A phenylalanine, set in a helix beside an aspartate, marks the site this nanobody faces on a response regulatory domain-containing protein from Planctomycetota. Nearby lie a short strand and a long, proline-rich stretch.

Target sequence: MTGPKILIACVDTDLRNGCFDGAGAIGLRADAVGDQKGLKKRLSKDSYDLVILQGDLQADDLGEAKLLELEEGADISNIGERIKSLIEVPEFDPESVEDLPPASPLPWKKNMPTKKKAKTKDEHSGD

Starting nanobody: EVQLVESGGGVVQPGGSLRLSCVASRIIDSLNLVAWYRQTPGNQRDWLATIFFSGKTKYADSVKGRFTVSRDNAKNTVYLQMNSLRPEDTALYYCRDPYPSYWGQGTLVTVSS

Folding the sequences together gives this model.
Amino acid sequence: MTGPKILIACVDTDLRNGCFDGAGAIGLRADAVGDQKGLKKRLSKDSYDLVILQGDLQADDLGEAKLLELEEGADISNIGERIKSLIEVPEFDPESVEDLPPASPLPWKKNMPTKKKAKTKDEHSGD
Amino acid sequence: EVQLVESGGGVVQPGGSLRLSCVASRIIDSLNLVAWYRQTPGNQRDWLATIFFSGKTKYADSVKGRFTVSRDNAKNTVYLQMNSLRPEDTALYYCRDPYPSYWGQGTLVTVSS
């Protein structure tokens, strides 16, 4: 897998889900955990570029990961920008079609008329 | 391995409806943001709709009011409900999450009398 990966370790469910949403909006893959056991398991299993921490959790053995700590009730409306300030995040725009892979030859391309061709022969006959 | 699979395409008359599905492998922990796209016979590629993990949605103006995206996070599934279909909606439809390793083959929708 390429690109940065983050771990969201937030006891508060609303903050956890909001951070997960914010990571998705900027194209990041994230794992999310809500307690110390899950946090320890993920850190022992995977490597991360950033760990977001909220609540009374202990994030030992981060390796090279950056750390972002959130207080209860934190305003995370700009969490995507905060993440980008800590790690390099490739540009992502879900509304862009530039990154769609080239399709194989489309099944209708050989036989599919342009809209103009359909109008010239069967304007009132029904298709 | 995680793979997104589109389904639900078919042939429908103008004014008809179809519901497309985008299903992730059960080995993925959670789908995050999912977006729907299409490629028309003229090779025009359009973004259609985005749904966030929270259920928040955004739509392209061309489909707003006719298409509705929804999700069932327990099943790692996203849906695209398409109503009031028109011949210009004929296209290969696909879904994508933000992680670039997951592409489907798409599902073909043909709107014709």

All structures and binding outcomes here come from computer prediction, not measurement. Residues are numbered sequentially along each chain, not by an antibody scheme.

At the start, the binder's CDR1 and CDR2 loops meet the helix carrying target Phe20 and Asp21, while CDR3 reaches target Gly27, Arg29 and Phe92. The framework lies along the target from Pro94 to Met112. Every substitution is in the binder, and each candidate is compared with the parent, the best design so far.

What happens when Asp29Gly removes a charge from CDR1?

Prediction: The candidate scores level with the parent, which stays. Asp29 forms a salt bridge with target Arg42 but also sits near the like charge of target Asp31. Glycine makes no steady contact, so an attraction and a repulsion disappear together and may roughly cancel.

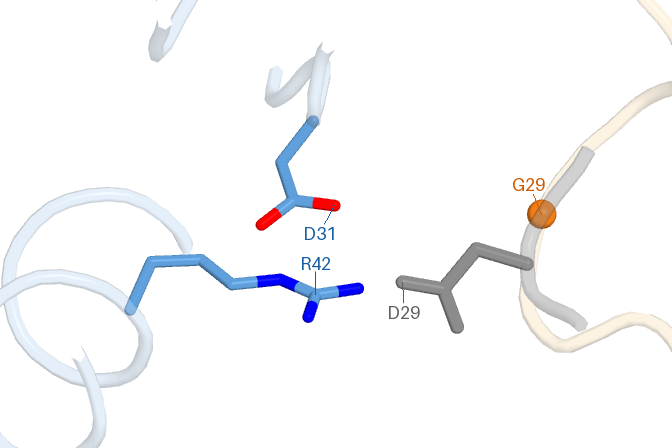
Asp29Gly near target Asp31 and Arg42, with the old side chain gray, the new one orange and target residues blue. The close-ups each come from a single predicted structure, whose polar contacts are dashed; the discussion ignores those that don't recur across predictions.

How does Phe53Met in CDR2 fare together with Arg96Tyr in CDR3?

Prediction: The effect is strongly negative. In the parent, Phe53 rests against target Asn17 and Phe20, its backbone hydrogen-bonded to Asp21, while Arg96 only grazes target Leu100. The candidate has no reliable pose. Losing the ring against the helix could matter, but neither substitution can be blamed alone.

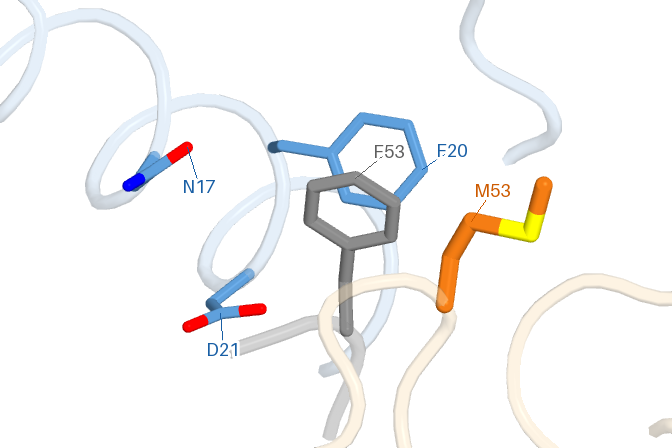
Phe53Met with target Asn17, Phe20 and Asp21.

Does it matter if Lys58Arg exchanges one basic CDR2 residue for another?

Prediction: The effect is neutral, and lysine stays. Both side chains form a salt bridge with target Glu95, suggesting that either way of presenting a positive charge serves here.

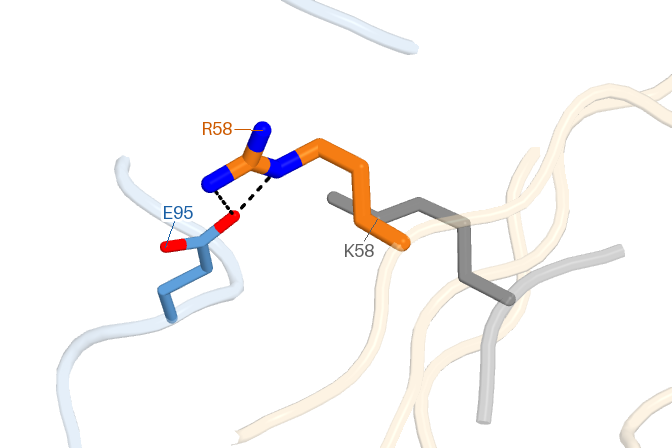
Lys58Arg beside target Glu95.

What comes of pairing Leu33Ser in CDR1 with Pro98Gln in CDR3?

Prediction: This pair scores far below the parent. Leu33 packs against target Gly24 and Pro94, whereas serine hardly reaches Gly24. Gln98 keeps proline's contacts with target Gly27 and Phe92 and adds a hydrogen bond to the Leu28 backbone. However, the binder shifts, and its Asn32 and Phe53 lose their hydrogen bonds to the helix. Lost hydrophobic bulk at position 33 is a plausible cause, though not an isolated one.

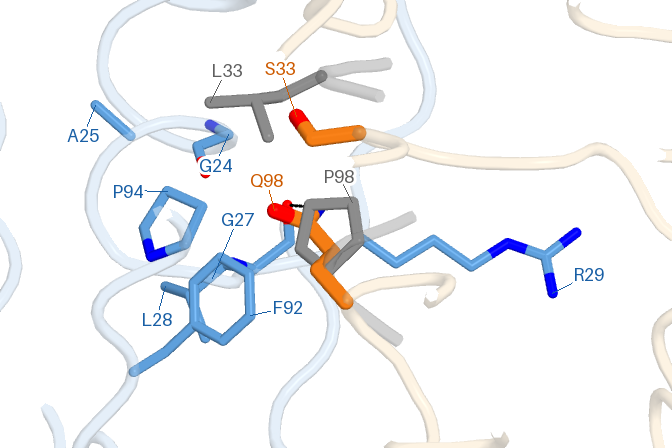
Pro98Gln and Leu33Ser among target Gly24, Gly27, Leu28, Phe92 and Pro94.

What if Tyr99Asn trades a CDR3 ring for a small amide?

Prediction: Little changes, and the parent is retained. Tyrosine touches target Met1 and Arg29 and hydrogen-bonds to the Thr2 backbone; asparagine settles against target Leu28 instead. The contacts with the target's N-terminus appear dispensable.

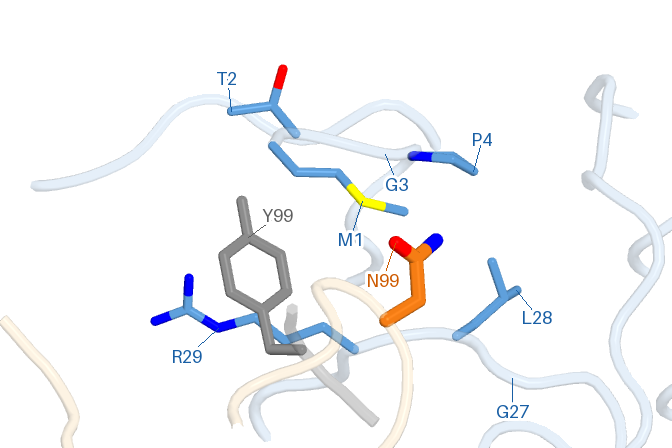
Tyr99Asn with target Met1, Thr2, Leu28 and Arg29.

Where do Asp29Phe in CDR1 and Phe53Glu in CDR2 take the design?

Prediction: They take it far below the parent, with no dependable pose. Phenylalanine cannot keep the salt bridge to target Arg42, although glycine managed without it. Glutamate replaces the ring that lay on target Phe20 with a negative charge near Asp21. That seems the likelier problem, but the two changes are not separated.

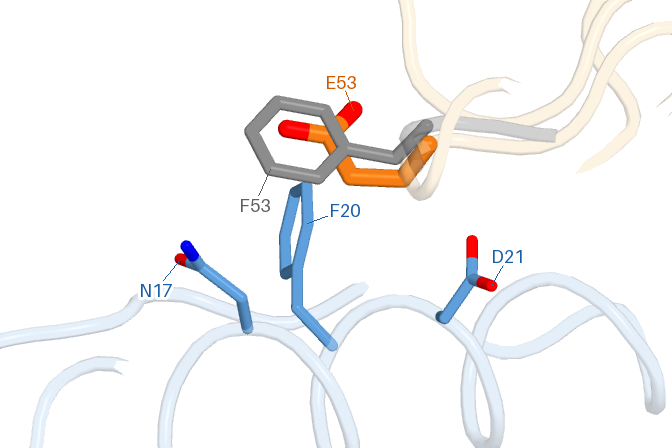
Phe53Glu laid onto the parent's pose, with target Asn17, Phe20 and Asp21.

What does Ser30Asp, an added negative charge in CDR1, do?

Prediction: The effect is positive, and this candidate becomes the parent. Aspartate lies against target Phe20 just as serine did, and the pose shifts. No new salt bridge or hydrogen bond appears, so the contacts do not explain the gain.

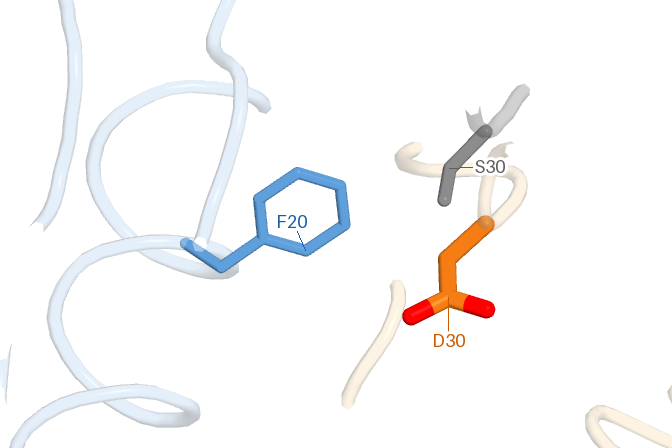
Ser30Asp against target Phe20.

How does the new parent respond to Asp30Met in CDR1 plus Ser54Trp in CDR2?

Prediction: The effect is sharply negative. Met30 leaves target Phe20 and makes a backbone hydrogen bond to target Arg29. Ser54 hydrogen-bonded to target Asp21 through both side chain and backbone; tryptophan keeps only the backbone bond, while spreading over Asn17, Phe20 and Asp21 and bonding to Asn17. The binder moves, losing its Asp29 salt bridge and Asn32 hydrogen bond. The added bulk may displace the loops, with either substitution responsible.

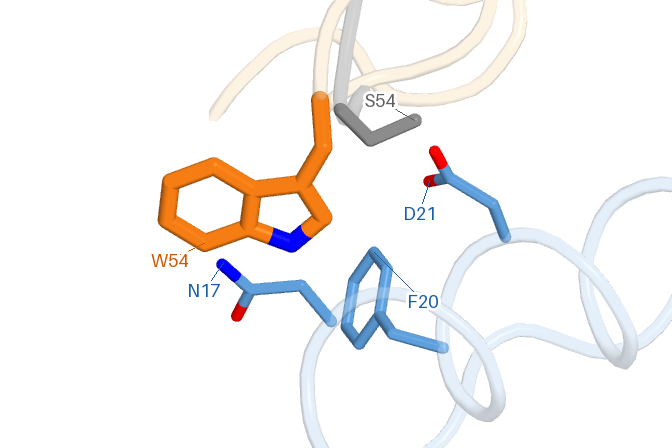
Ser54Trp with target Asn17, Phe20 and Asp21, the old binder laid onto the new pose.

What follows when Ala35Tyr enlarges a small residue at the end of CDR1?

Prediction: The candidate scores below the parent. Alanine has no steady target contact, and tyrosine reaches target Phe92 and Pro94. As the pose adjusts, though, binder Pro98 loses target Phe92 and binder Phe53 stops packing against Asp21. The ring seems to gain its contacts at its neighbours' expense.

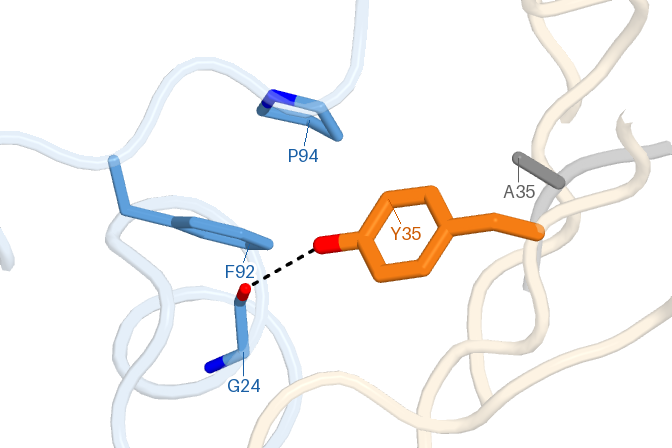
Ala35Tyr with target Gly24, Phe92 and Pro94.

What about Phe52Leu in CDR2 combined with Pro98Gln in CDR3?

Prediction: The combination scores above the parent, and both substitutions are carried forward. Phe52 touched target Ala25; in the shifted pose, leucine touches both Ala25 and Asp21. Gln98 keeps target Gly27 and Phe92 and again hydrogen-bonds to the Leu28 backbone, which proline's side chain cannot do. Either change could supply the gain. Glutamine is evidently acceptable here, casting more suspicion on Leu33Ser in the earlier pair.

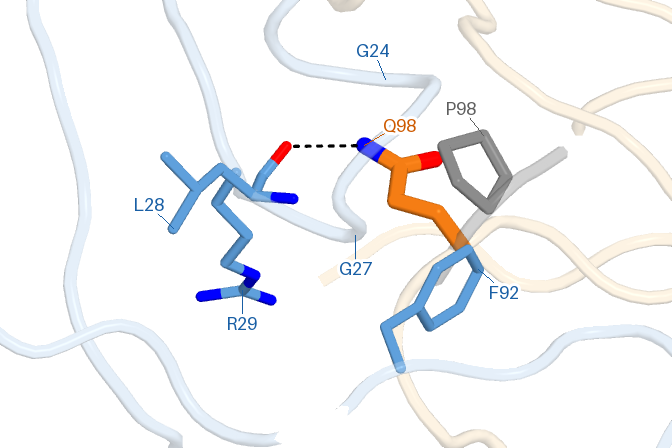
Pro98Gln with target Gly24, Gly27, Leu28, Arg29 and Phe92.

Does the extra methyl group of Ser54Thr in CDR2 make a difference?

Prediction: Its effect is positive, making this the new parent. Threonine preserves serine's side-chain and backbone hydrogen bonds to target Asp21 and adds packing against Asn17 and Asp21. It probably helps by filling a little space while keeping the hydroxyl that suits the carboxylate.

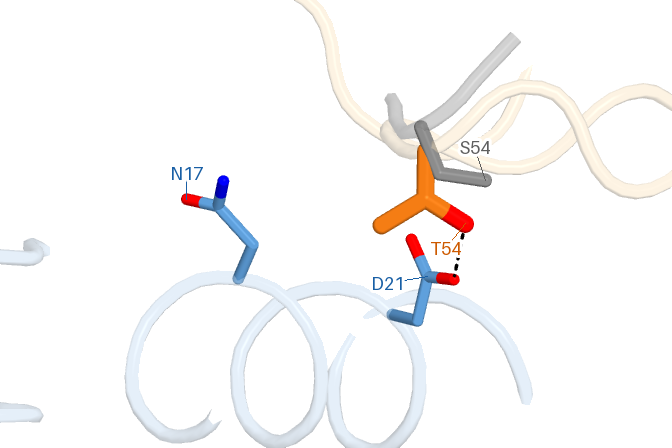
Ser54Thr with target Asn17 and Asp21.

What happens when Leu33Val shortens a hydrophobic side chain in CDR1?

Prediction: The candidate falls far below the parent. Leucine now spans target Gly24, Phe92 and Pro94, while valine reaches only Gly24. The pose shifts, and binder Gln98 loses its bond to target Leu28. Being hydrophobic is apparently not enough: this position seems to need the reach to join helix and loop, which serine also lacked.

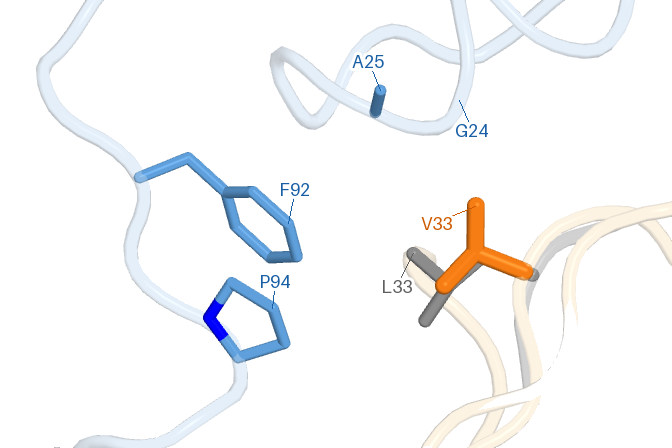
Leu33Val with target Gly24, Ala25, Phe92 and Pro94.

How does Asn32Thr, one polar residue for another in CDR1, compare?

Prediction: The effect is negative. Asparagine both packs against target Phe20 and hydrogen-bonds to its backbone. Threonine keeps only the packing, and the binder shifts. Its shorter side chain probably cannot place a polar group where the amide sat.

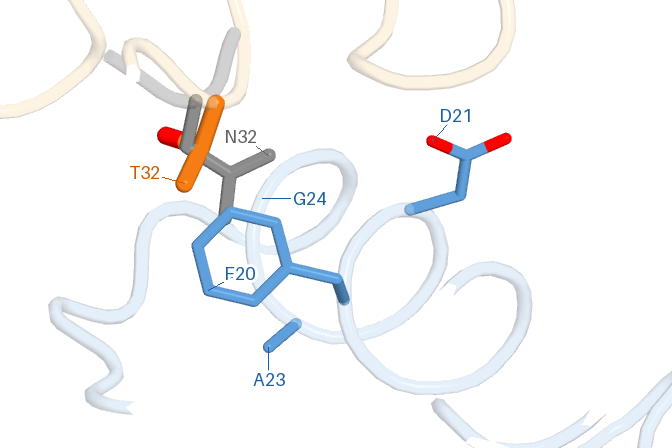
Asn32Thr with target Phe20, Asp21, Ala23 and Gly24.

What results from Asp30Ser in CDR1 alongside Arg96Trp in CDR3?

Prediction: The pair lands well below the parent. The restored serine has no steady contact, giving up target Phe20. Tryptophan extends arginine's contact with target Leu100 to Phe92 and Pro101, but the pose moves and binder Gln98 loses its hydrogen bond. Undoing a helpful substitution may account for part of the drop, and crowding by the ring may add to it.

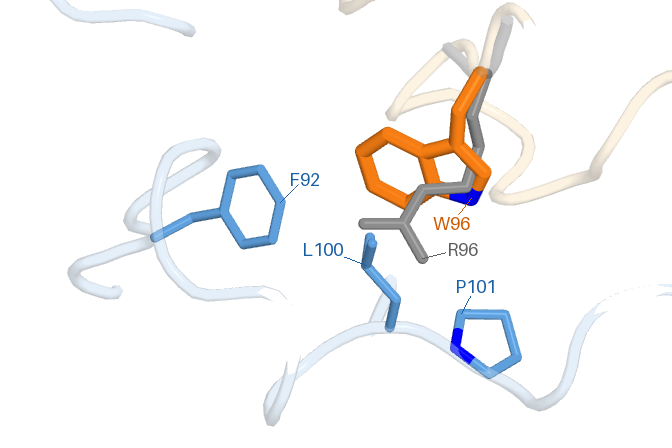
Arg96Trp with target Phe92, Leu100 and Pro101, the old binder laid onto the new pose.

What if Leu52Arg brings a positive charge into CDR2?

Prediction: The effect is strongly negative, and no trustworthy pose emerges. Leucine packs against target Asp21, so a salt bridge might have seemed within reach. A long, charged side chain may simply fit poorly against the helix, where leucine and phenylalanine offered nonpolar surfaces.

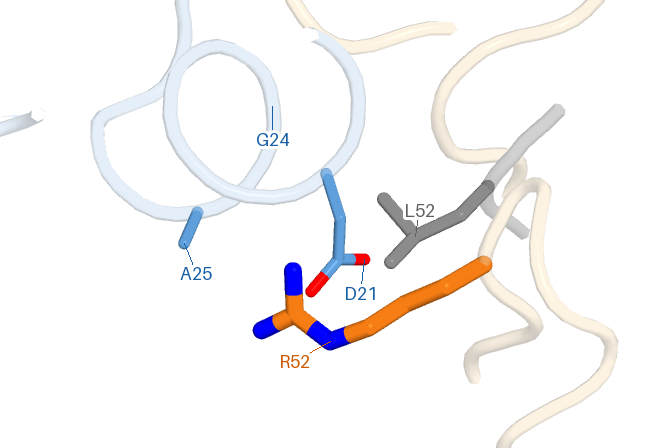
Leu52Arg with target Asp21, Gly24 and Ala25.

How does Thr50Ile, a more hydrophobic residue in CDR2, turn out?

Prediction: It scores about even with the parent, so threonine remains. Threonine only brushes target Pro94, while isoleucine packs against it in a shifted pose. The closer contact is tolerated but brings no evident benefit.

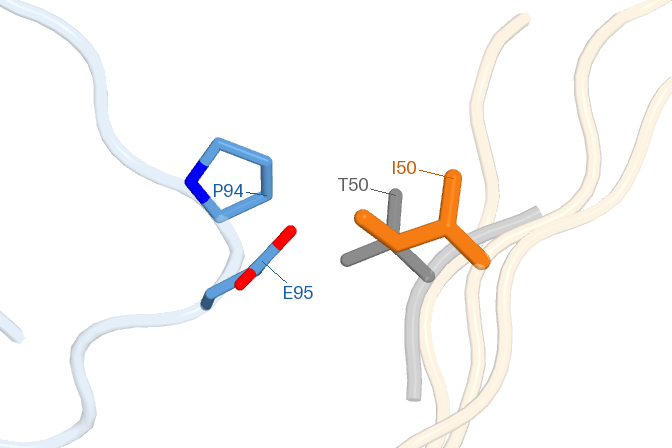
Thr50Ile with target Pro94 and Glu95.

What does Leu52Ile, a swap between isomers in CDR2, change?

Prediction: This candidate scores far below the parent. Both residues pack against target Asp21, so the contacts offer no explanation, although the pose moves. Isoleucine branches closer to the backbone than leucine or phenylalanine, which might disturb the way the loop sits.

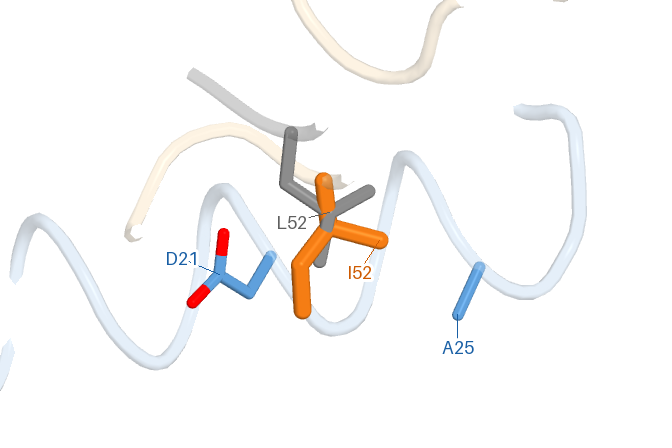
Leu52Ile with target Asp21 and Ala25.

How do the neighbouring CDR2 substitutions Leu52His and Phe53Glu fare together?

Prediction: Their effect is heavily negative, leaving no credible pose. Polar groups replace the leucine against target Asp21 and the ring against Asn17 and Phe20. Glutamate may again be repelled by Asp21, but histidine's share is unknown.

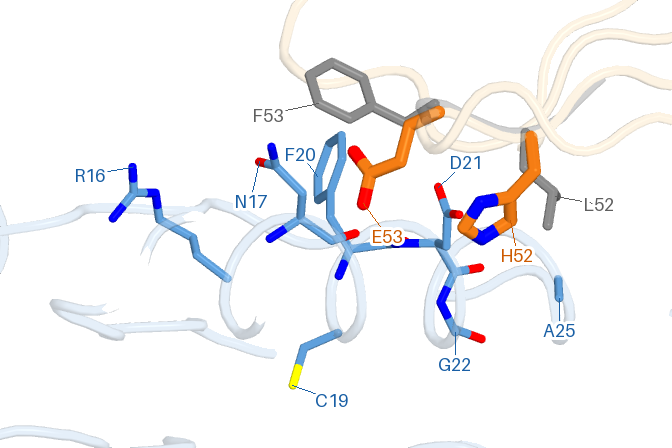
Phe53Glu and Leu52His laid onto the parent's pose, with target Asn17, Phe20, Asp21 and Ala25.

What comes of Phe53Ile in CDR2 with Tyr99Trp in CDR3?

Prediction: The candidate scores far below the parent. Isoleucine keeps target Phe20 but loses Asn17 and the backbone bond to Asp21. Tryptophan widens tyrosine's contact with target Arg29 to Gly3, Pro4 and Leu28. The binder shifts, its Asn32 losing the hydrogen bond and its Leu33 leaving target Gly24. A looser hold on the helix may outweigh the added CDR3 contacts, though neither substitution is tested alone.

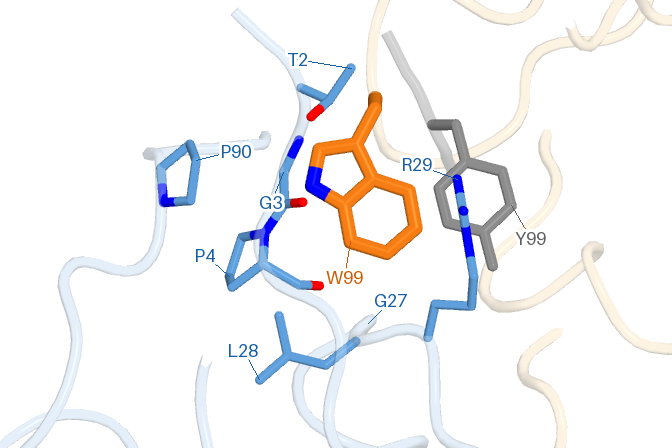
Tyr99Trp with target Gly3, Pro4, Leu28 and Arg29.

The best design overall is therefore the parent carrying Ser30Asp, Phe52Leu, Ser54Thr and Pro98Gln. It scores far above the starting nanobody, with a confidently predicted interface.

Final nanobody: EVQLVESGGGVVQPGGSLRLSCVASRIIDDLNLVAWYRQTPGNQRDWLATILFTGKTKYADSVKGRFTVSRDNAKNTVYLQMNSLRPEDTALYYCRDQYPSYWGQGTLVTVSS

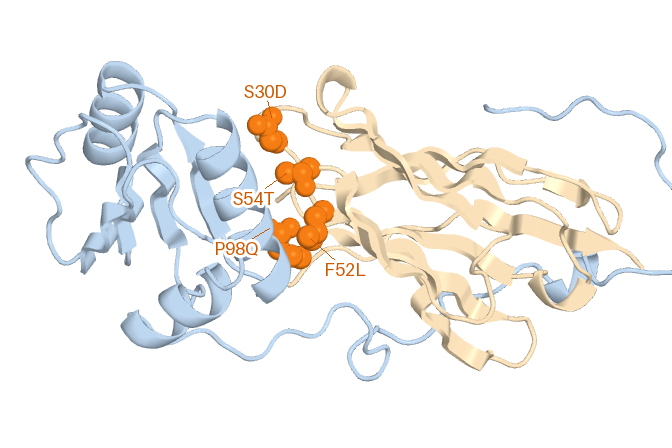
The whole final complex, with the target pale blue, the binder pale orange and side chains that differ from the start as orange spheres.

For this target, the predictions favor a close fit to the helix around Phe20 and Asp21. On the binder, that means aspartate at 30, the hydrogen-bonding amide of Asn32, leucine at 52 and a small hydroxyl-bearing residue at 54, preferably threonine. Phe53 is worth keeping, since every candidate replacing it fared much worse, although each carried a second substitution. Leu33 supplies the hydrophobic reach to target Phe92 and Pro94, and Gln98, adopted together with Leu52, bonds to the target's Leu28 backbone.

Lysine or arginine at 58 pairs with target Glu95, while positions 29, 50 and 99 tolerate some change. Framework residues such as Tyr37, Arg45, Trp47 and Leu92 cover the target's proline-rich stretch, but their preferences are untested.

The predictions argue against shortening position 33, losing the amide at 32, and placing arginine or isoleucine at 52. They also disfavor tyrosine at 35 and, less certainly, large rings at 54 or 96 and an acid at 53. Added contacts look most promising when they leave the existing packing and hydrogen bonds in place.